Substitutions in a Nanobody Against a Helix-Turn-Helix Protein

The target is a helix-turn-helix domain-containing protein from Burkholderiales.

Target sequence: MFDYLSCSTTRSRIVTKEQIINMKIGKVIARKRKIAGYTQEEVAEHLGIGSEAYSRIERGLISPGILKLYELADLFKCGVESFLIEGSRRSSDQAEYISQMIAKNSVVDRQLIIALVEKLSRHLLRKGSKAQKETDDSFMV

Starting nanobody, numbered sequentially along the chain: EVQLVESGGGVVQPGGSLRLSCVASRITDDTNVRAWYRQTPGNQRDWLATIYSTGRADYADSVKGRFTVSRDNAKNTVYLQMNSLRPEDTALYYCRDQRTGYWGQGTLVTVSS

Folding the sequences together gives this model.
Amino acid sequence: MFDYLSCSTTRSRIVTKEQIINMKIGKVIARKRKIAGYTQEEVAEHLGIGSEAYSRIERGLISPGILKLYELADLFKCGVESFLIEGSRRSSDQAEYISQMIAKNSVVDRQLIIALVEKLSRHLLRKGSKAQKETDDSFMV
Amino acid sequence: EVQLVESGGGVVQPGGSLRLSCVASRITDDTNVRAWYRQTPGNQRDWLATIYSTGRADYADSVKGRFTVSRDNAKNTVYLQMNSLRPEDTALYYCRDQRTGYWGQGTLVTVSS
């Protein structure tokens, strides 16, 4: 009789760090493409690659490479770093993303946003239980 | 190997119009994206417009509203309609195939009174 750990653990449950990163980046690329109003075909043509190869980038099946990220940033009129930070679970990247979002708000609106974030964070921490807290590093992929 | 030939350049007065053509040969024309650039002596080539196989067009701010890019797939030709021309539009105009990165030889546009 096999237990689940001996039968399945090494093959079916391990997703590589590369796969996780590619999926996160691919999702951000897809969102920015839709916001910019391009079809996948148009972006593939811009990059000089096949439509299926581009689709694999958005699905996280292959890495786009650093040069293609810069080309996408130019096409979508965004910072290249946004592809790395907007899907990240790292708290520093999440803070940077929030900073970029609110930079466009007035000072008064930014102050309101900060006040709401503070109240919500305090509420969730108090409610959030005595359960073991995983570190940001253990989730950062 | 793609070959691109630009034509339609010439001398025109300010406020005038010209239509440039870029004829492509030796291409697979299913997925080709074409772009127009221009260059003055001593400067790098400036992007002006791109037309995608879907018919979508993107323009540089400096020419938006004055220039229109279009394509005729039956003739493997991309056009640049230039209206309201200004002296600063004087340049050598190039067509580029985005898939291969190859350039044509250029066609000269001169805008002067």

Every structure and effect described here is a computed prediction rather than a measurement.

Trial 1 changes the binder's Arg56, in CDR2, to Lys. The variant's predicted affinity sinks far below that of the baseline, the best design so far. Arg56 hydrogen-bonds to the backbone of target Gly37 and rests against Tyr38 and Glu42, whereas the variant finds no reliable binding position. Lysine keeps the positive charge, so arginine's reach and flat guanidinium group probably matter too.

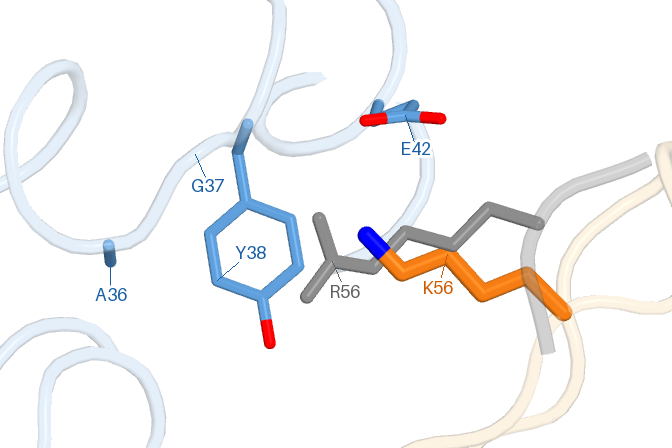
Arg56 to Lys near target Gly37, Tyr38 and Glu42, with the old side chain gray, the new one orange and target residues blue. These views use one predicted model apiece and draw its polar contacts as dashes; some don't hold up in repeat predictions, and the text doesn't count them.

Trial 2 combines Val33 to Lys in CDR1 with Ser53 to Arg and Arg56 to Met in CDR2. The set is a large predicted loss for binding. In the baseline, Val33 lies against target Glu45, and Ser53 hydrogen-bonds to target Glu41 and Glu45. Long side chains may crowd these acids despite offering complementary charge, and methionine lacks arginine's hydrogen-bond donors. No dependable complex emerges, and the three effects cannot be separated.

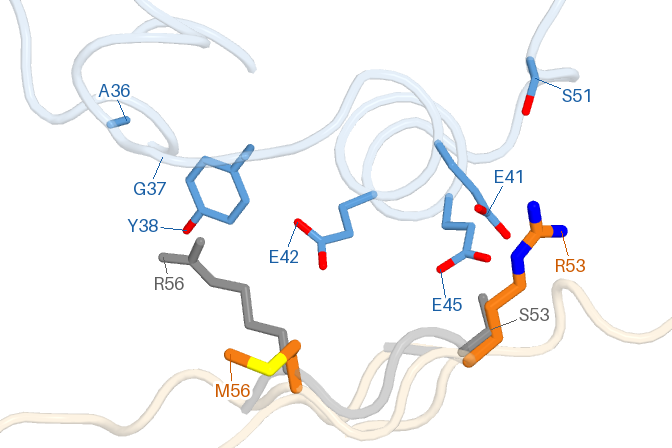
Arg56 to Met and Ser53 to Arg, overlaid on the baseline pose near target Tyr38, Glu41, Glu42 and Glu45.

Trial 3 changes Tyr52 to Lys, Ser53 to Glu and Arg56 to Gln, all in CDR2. With these applied, predicted binding is roughly maintained. The binder, however, sits differently. Tyr52 lay against target Tyr38, Glu42 and His46, hydrogen-bonding to the last; Lys52 instead meets Gly37 and forms a salt bridge with Glu42. Glu53 has no lasting partner, and Gln56 only grazes target Thr39. The new arrangement may compensate for the lost contacts, but the starting design remains the baseline.

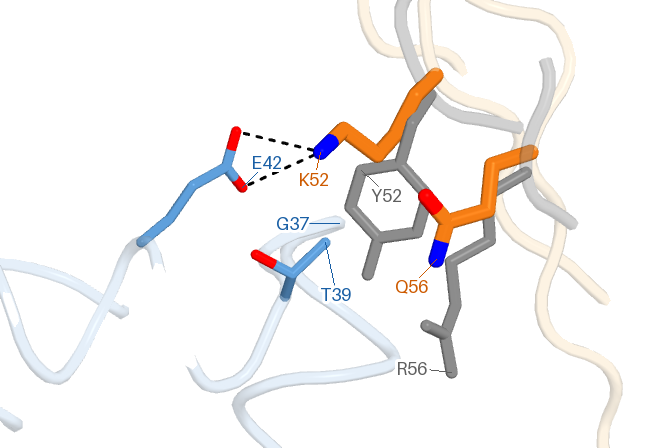
Tyr52 to Lys and Arg56 to Gln near target Gly37, Thr39 and Glu42, with the old binder overlaid on the new pose.

Trial 4 changes Arg56 to Ile. The binder bearing it is predicted to underperform the baseline by a wide margin. Its placement on the target becomes uncertain. Short, branched and nonpolar, isoleucine cannot hydrogen-bond to the backbone of target Gly37 and is probably a poor neighbor for Glu42.

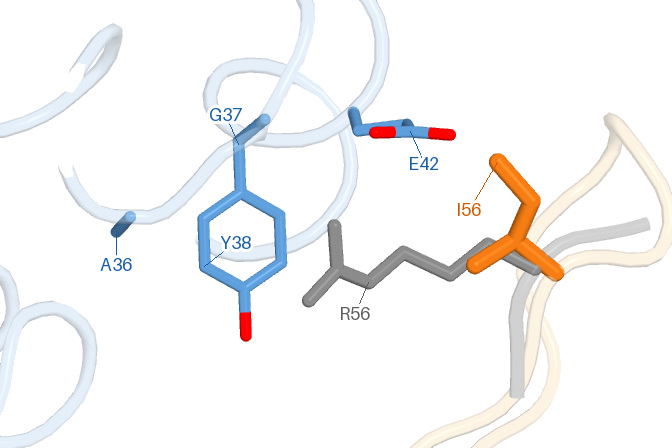
Arg56 to Ile, overlaid on the baseline pose near target Gly37, Tyr38 and Glu42.

Trial 5 changes Val33 to His. Modelled binding strength is far lower than for the baseline. Valine fits against target Glu45, but the histidine variant has no convincing docked position. The larger ring may be hard to accommodate without moving the binder.

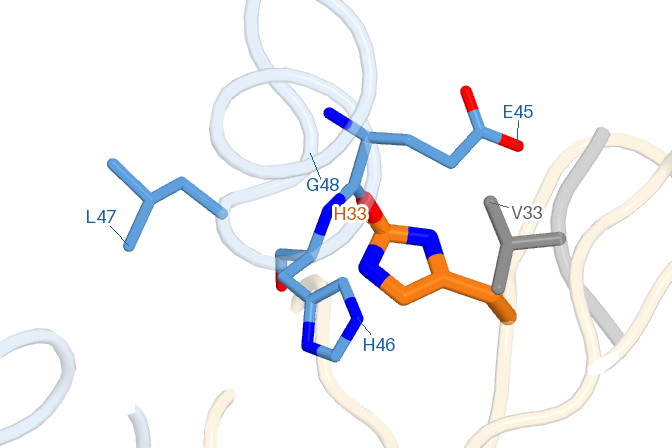
Val33 to His beside target Glu45 and His46.

Trial 6 combines Val33 to Gln, Ser53 to Ala, Thr54 to Asp and Arg56 to Phe. The variant's expected affinity falls far below the baseline. No reliable complex is found. Alanine lacks the hydroxyl that Ser53 offers the target's glutamates, and aspartate brings negative charge to where Thr54 hydrogen-bonds to target Glu42. Either could hurt, as could the added bulk at 33 or the loss of Arg56.

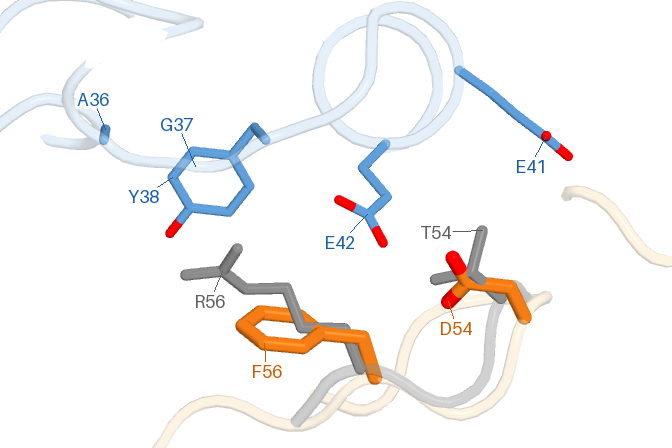
Arg56 to Phe and Thr54 to Asp, overlaid on the baseline pose near target Tyr38, Glu41 and Glu42.

Trial 7 changes Ser53 to Thr, Arg56 to Gly and Asp58 to Ile. Together they are a large computed loss for binding. The binder again lacks a well-defined position. Threonine retains a hydroxyl, but glycine removes the whole arginine side chain, and isoleucine cannot reproduce Asp58's hydrogen bond to target Tyr38. Given the earlier single substitutions, losing Arg56 might alone suffice.

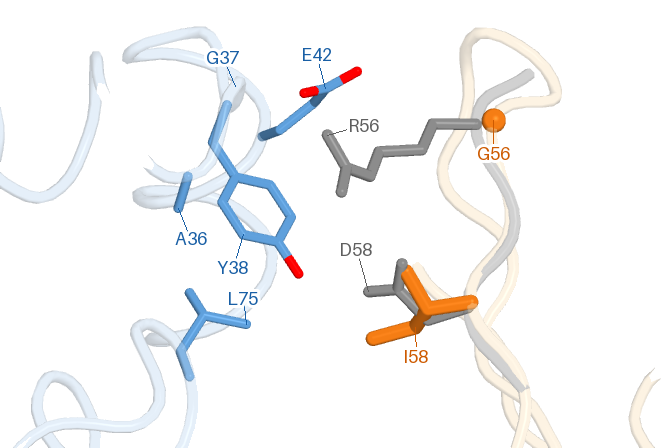
Arg56 to Gly and Asp58 to Ile, overlaid on the baseline pose near target Gly37, Tyr38 and Glu42.

Trial 8 changes Tyr52 to Phe. With this applied, predicted binding is greatly enhanced. The ring stays against target Tyr38 and Glu42 but loses its contact and hydrogen bond with His46. The binder shifts: Thr54 gives up its hold on target Glu42, while framework Trp47 settles against target His46, Asp74 and Leu75. Removing the hydroxyl apparently frees the binder to trade hydrogen bonds for broader packing. This variant becomes the baseline.

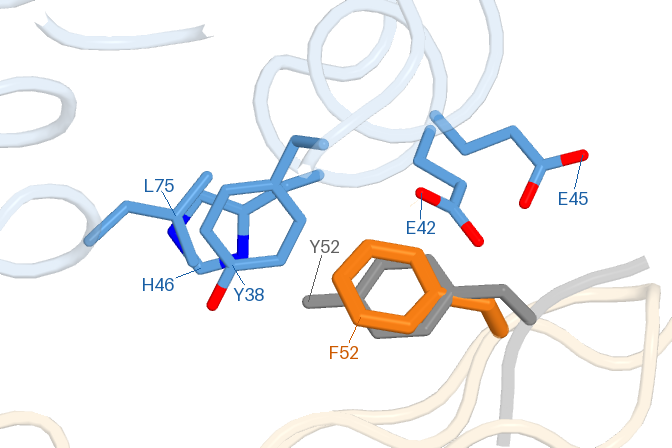
Tyr52 to Phe among target Tyr38, Glu42 and His46.

Trial 9 combines Thr50 to Gln, Phe52 to Tyr and Arg56 to Tyr. The binder bearing them is predicted to fall far short of the baseline. In that baseline, Thr50 hydrogen-bonds to target His46, and Arg56 forms a salt bridge with target Glu42. The variant, which docks in no dependable way, alters both residues and restores the hydroxyl at 52, so several causes are plausible.

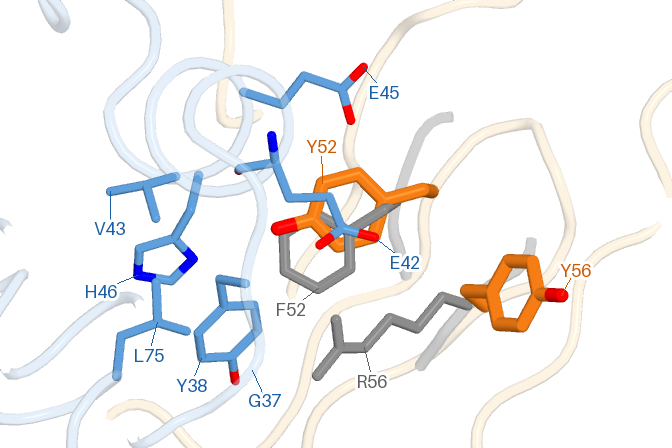
Arg56 to Tyr and Phe52 to Tyr, overlaid on the baseline pose near target Tyr38, Glu42 and His46.

Trial 10 changes Gln98, in CDR3, to Lys. Predicted binding strength is much lower than for the baseline. Gln98 hydrogen-bonds to the backbone of target His46, which lysine only brushes. The binder shifts and Trp47 loses its packing. Thr54 regains target Glu42 and Arg56 reaches the backbone of target Ala36, apparently without compensating. The glutamine may help hold the orientation that Trp47 needs.

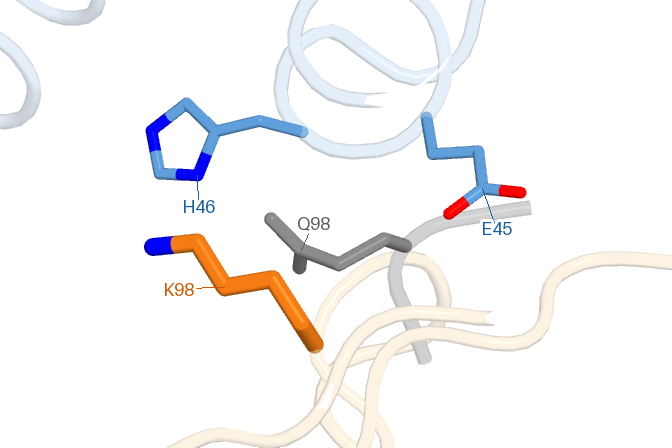
Gln98 to Lys near target Glu45 and His46.

Trial 11 changes Val33 to His, now in the Phe52 background. The variant's computed affinity drops far below the baseline. Histidine touches target Glu45 and His46 and hydrogen-bonds to the latter, and Thr54 and Arg56 also gain hydrogen bonds. However, Thr50's hydrogen bond to target His46 gives way to simple contact, and Trp47 leaves target His46 and Leu75. A substitution can add local contacts yet seemingly displace more valuable ones.

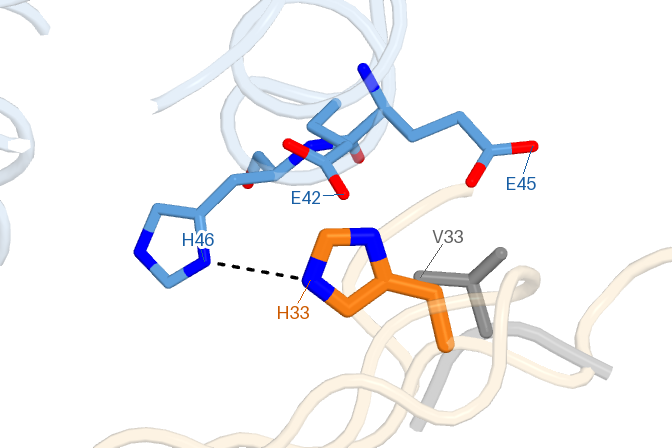
Val33 to His near target Glu42, Glu45 and His46.

Trial 12 changes Arg56 to Asn. This is a predicted loss for binding. The short, neutral amide scarcely reaches target Glu42, forfeiting the salt bridge, the hydrogen bond to Gly37 and the contact with Tyr38. Polarity alone seems insufficient here.

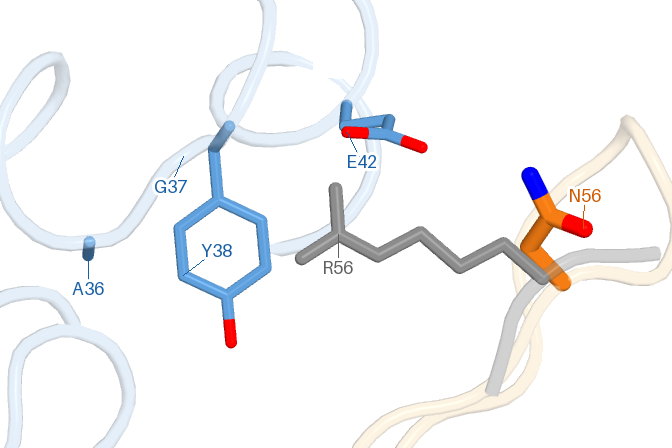
Arg56 to Asn near target Gly37, Tyr38 and Glu42.

Trial 13 combines Asp29 to Val and Val33 to Ala in CDR1, Thr54 to Lys in CDR2, and Arg99 to Lys in CDR3. With these applied, modelled binding is enhanced. Thr54 only skimmed target Glu42, but Lys54 forms a salt bridge with Glu41. Ala33 still meets target Glu45, and Gln98 gains packing against target His46. Position 29 makes no stable contact before or after, and 99 remains barely in reach of target Gly48. The salt bridge is a plausible contributor, though its effect is not isolated. All four substitutions enter the baseline.

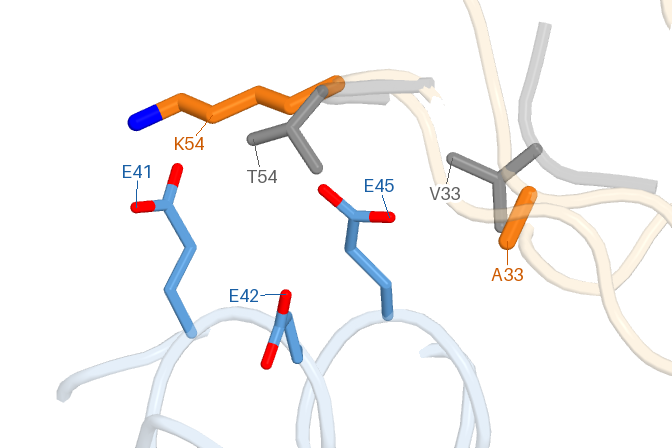
Val33 to Ala and Thr54 to Lys beside target Glu41, Glu42 and Glu45.

Trial 14 changes Asn32 to Arg and Arg34 to Met in CDR1, and Asp58 to Ala in CDR2. The binder bearing them is predicted to outperform the baseline. Arg32 makes a marginal new contact with target Glu45, while position 34 still has no steady partner. Ala58 stays against target Tyr38 but loses aspartate's hydrogen bond to it and salt bridge with target Lys77. Framework Asp61 takes over that bridge, although binder Lys64 also approaches the like-charged Lys77 and Gln98 loses its added packing. These exchanges do not clearly explain the gain. All three substitutions are carried forward.

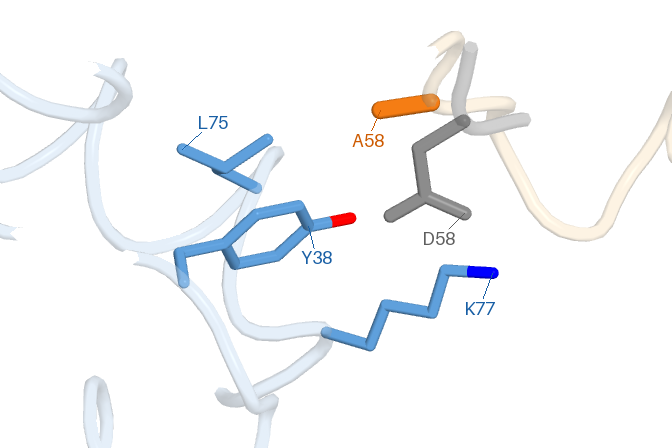
Asp58 to Ala near target Tyr38, Leu75 and Lys77.

Trial 15 combines Ala33 to Gln, Phe52 to Trp and Arg56 to Ser. Expected binding strength is far lower than for the baseline. No credible complex forms. Larger side chains may crowd target Glu45 at position 33 and target Tyr38 and Glu42 at position 52, while serine cannot span arginine's contacts. Their separate contributions are unknown, and the baseline stands.

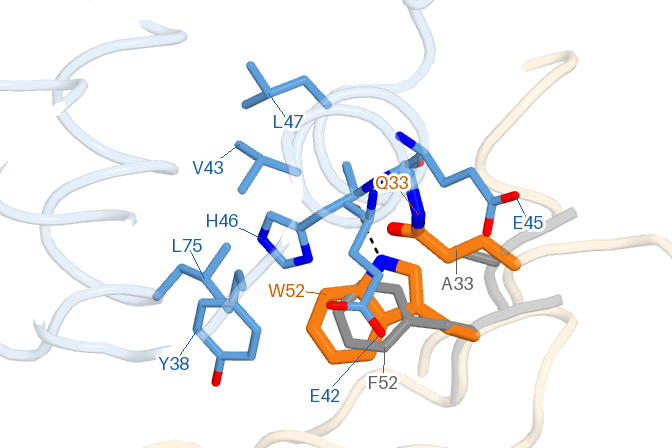
Phe52 to Trp and Ala33 to Gln near target Tyr38, Glu42, Glu45 and His46.

The best design overall comes from trial 14, includes the substitutions of trials 8 and 13, and is predicted to bind far better than the starting nanobody.

Final sequence: EVQLVESGGGVVQPGGSLRLSCVASRITVDTRAMAWYRQTPGNQRDWLATIFSKGRAAYADSVKGRFTVSRDNAKNTVYLQMNSLRPEDTALYYCRDQKTGYWGQGTLVTVSS

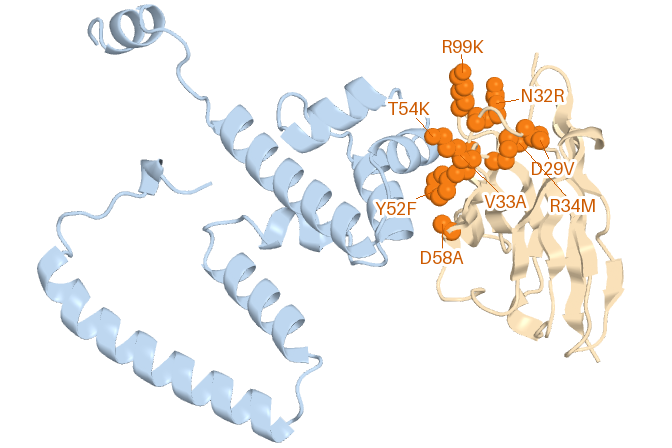
The final complex, with the target pale blue, the binder pale orange and side chains that differ from the start as orange spheres.

The predictions favor a binder whose CDR2 meets the target's acidic helix with well-placed positive charges and hydrogen-bond donors: Lys54 for Glu41, Arg56 for Glu42 and the neighboring Gly37 backbone, and Ser53 for Glu45. They also favor aromatic packing, with binder Phe52 against target Tyr38 and Glu42, and binder Trp47 against target His46, Asp74 and Leu75. The binder's neutral, polar Thr50 and Gln98 hold target His46, while small side chains suit 33 and 58, although both alanines arrive alongside other changes. At the edge, binder Asp61 and Arg96 pair with target Lys77 and Glu71, respectively.

In this binding arrangement, the predictions argue against replacing Arg56, even with lysine; the only variant to do so without a loss docks differently. They also disfavor bulk at 33, the tyrosine hydroxyl at 52, lysine at 98, and new hydrogen bonds gained at the expense of Trp47's packing.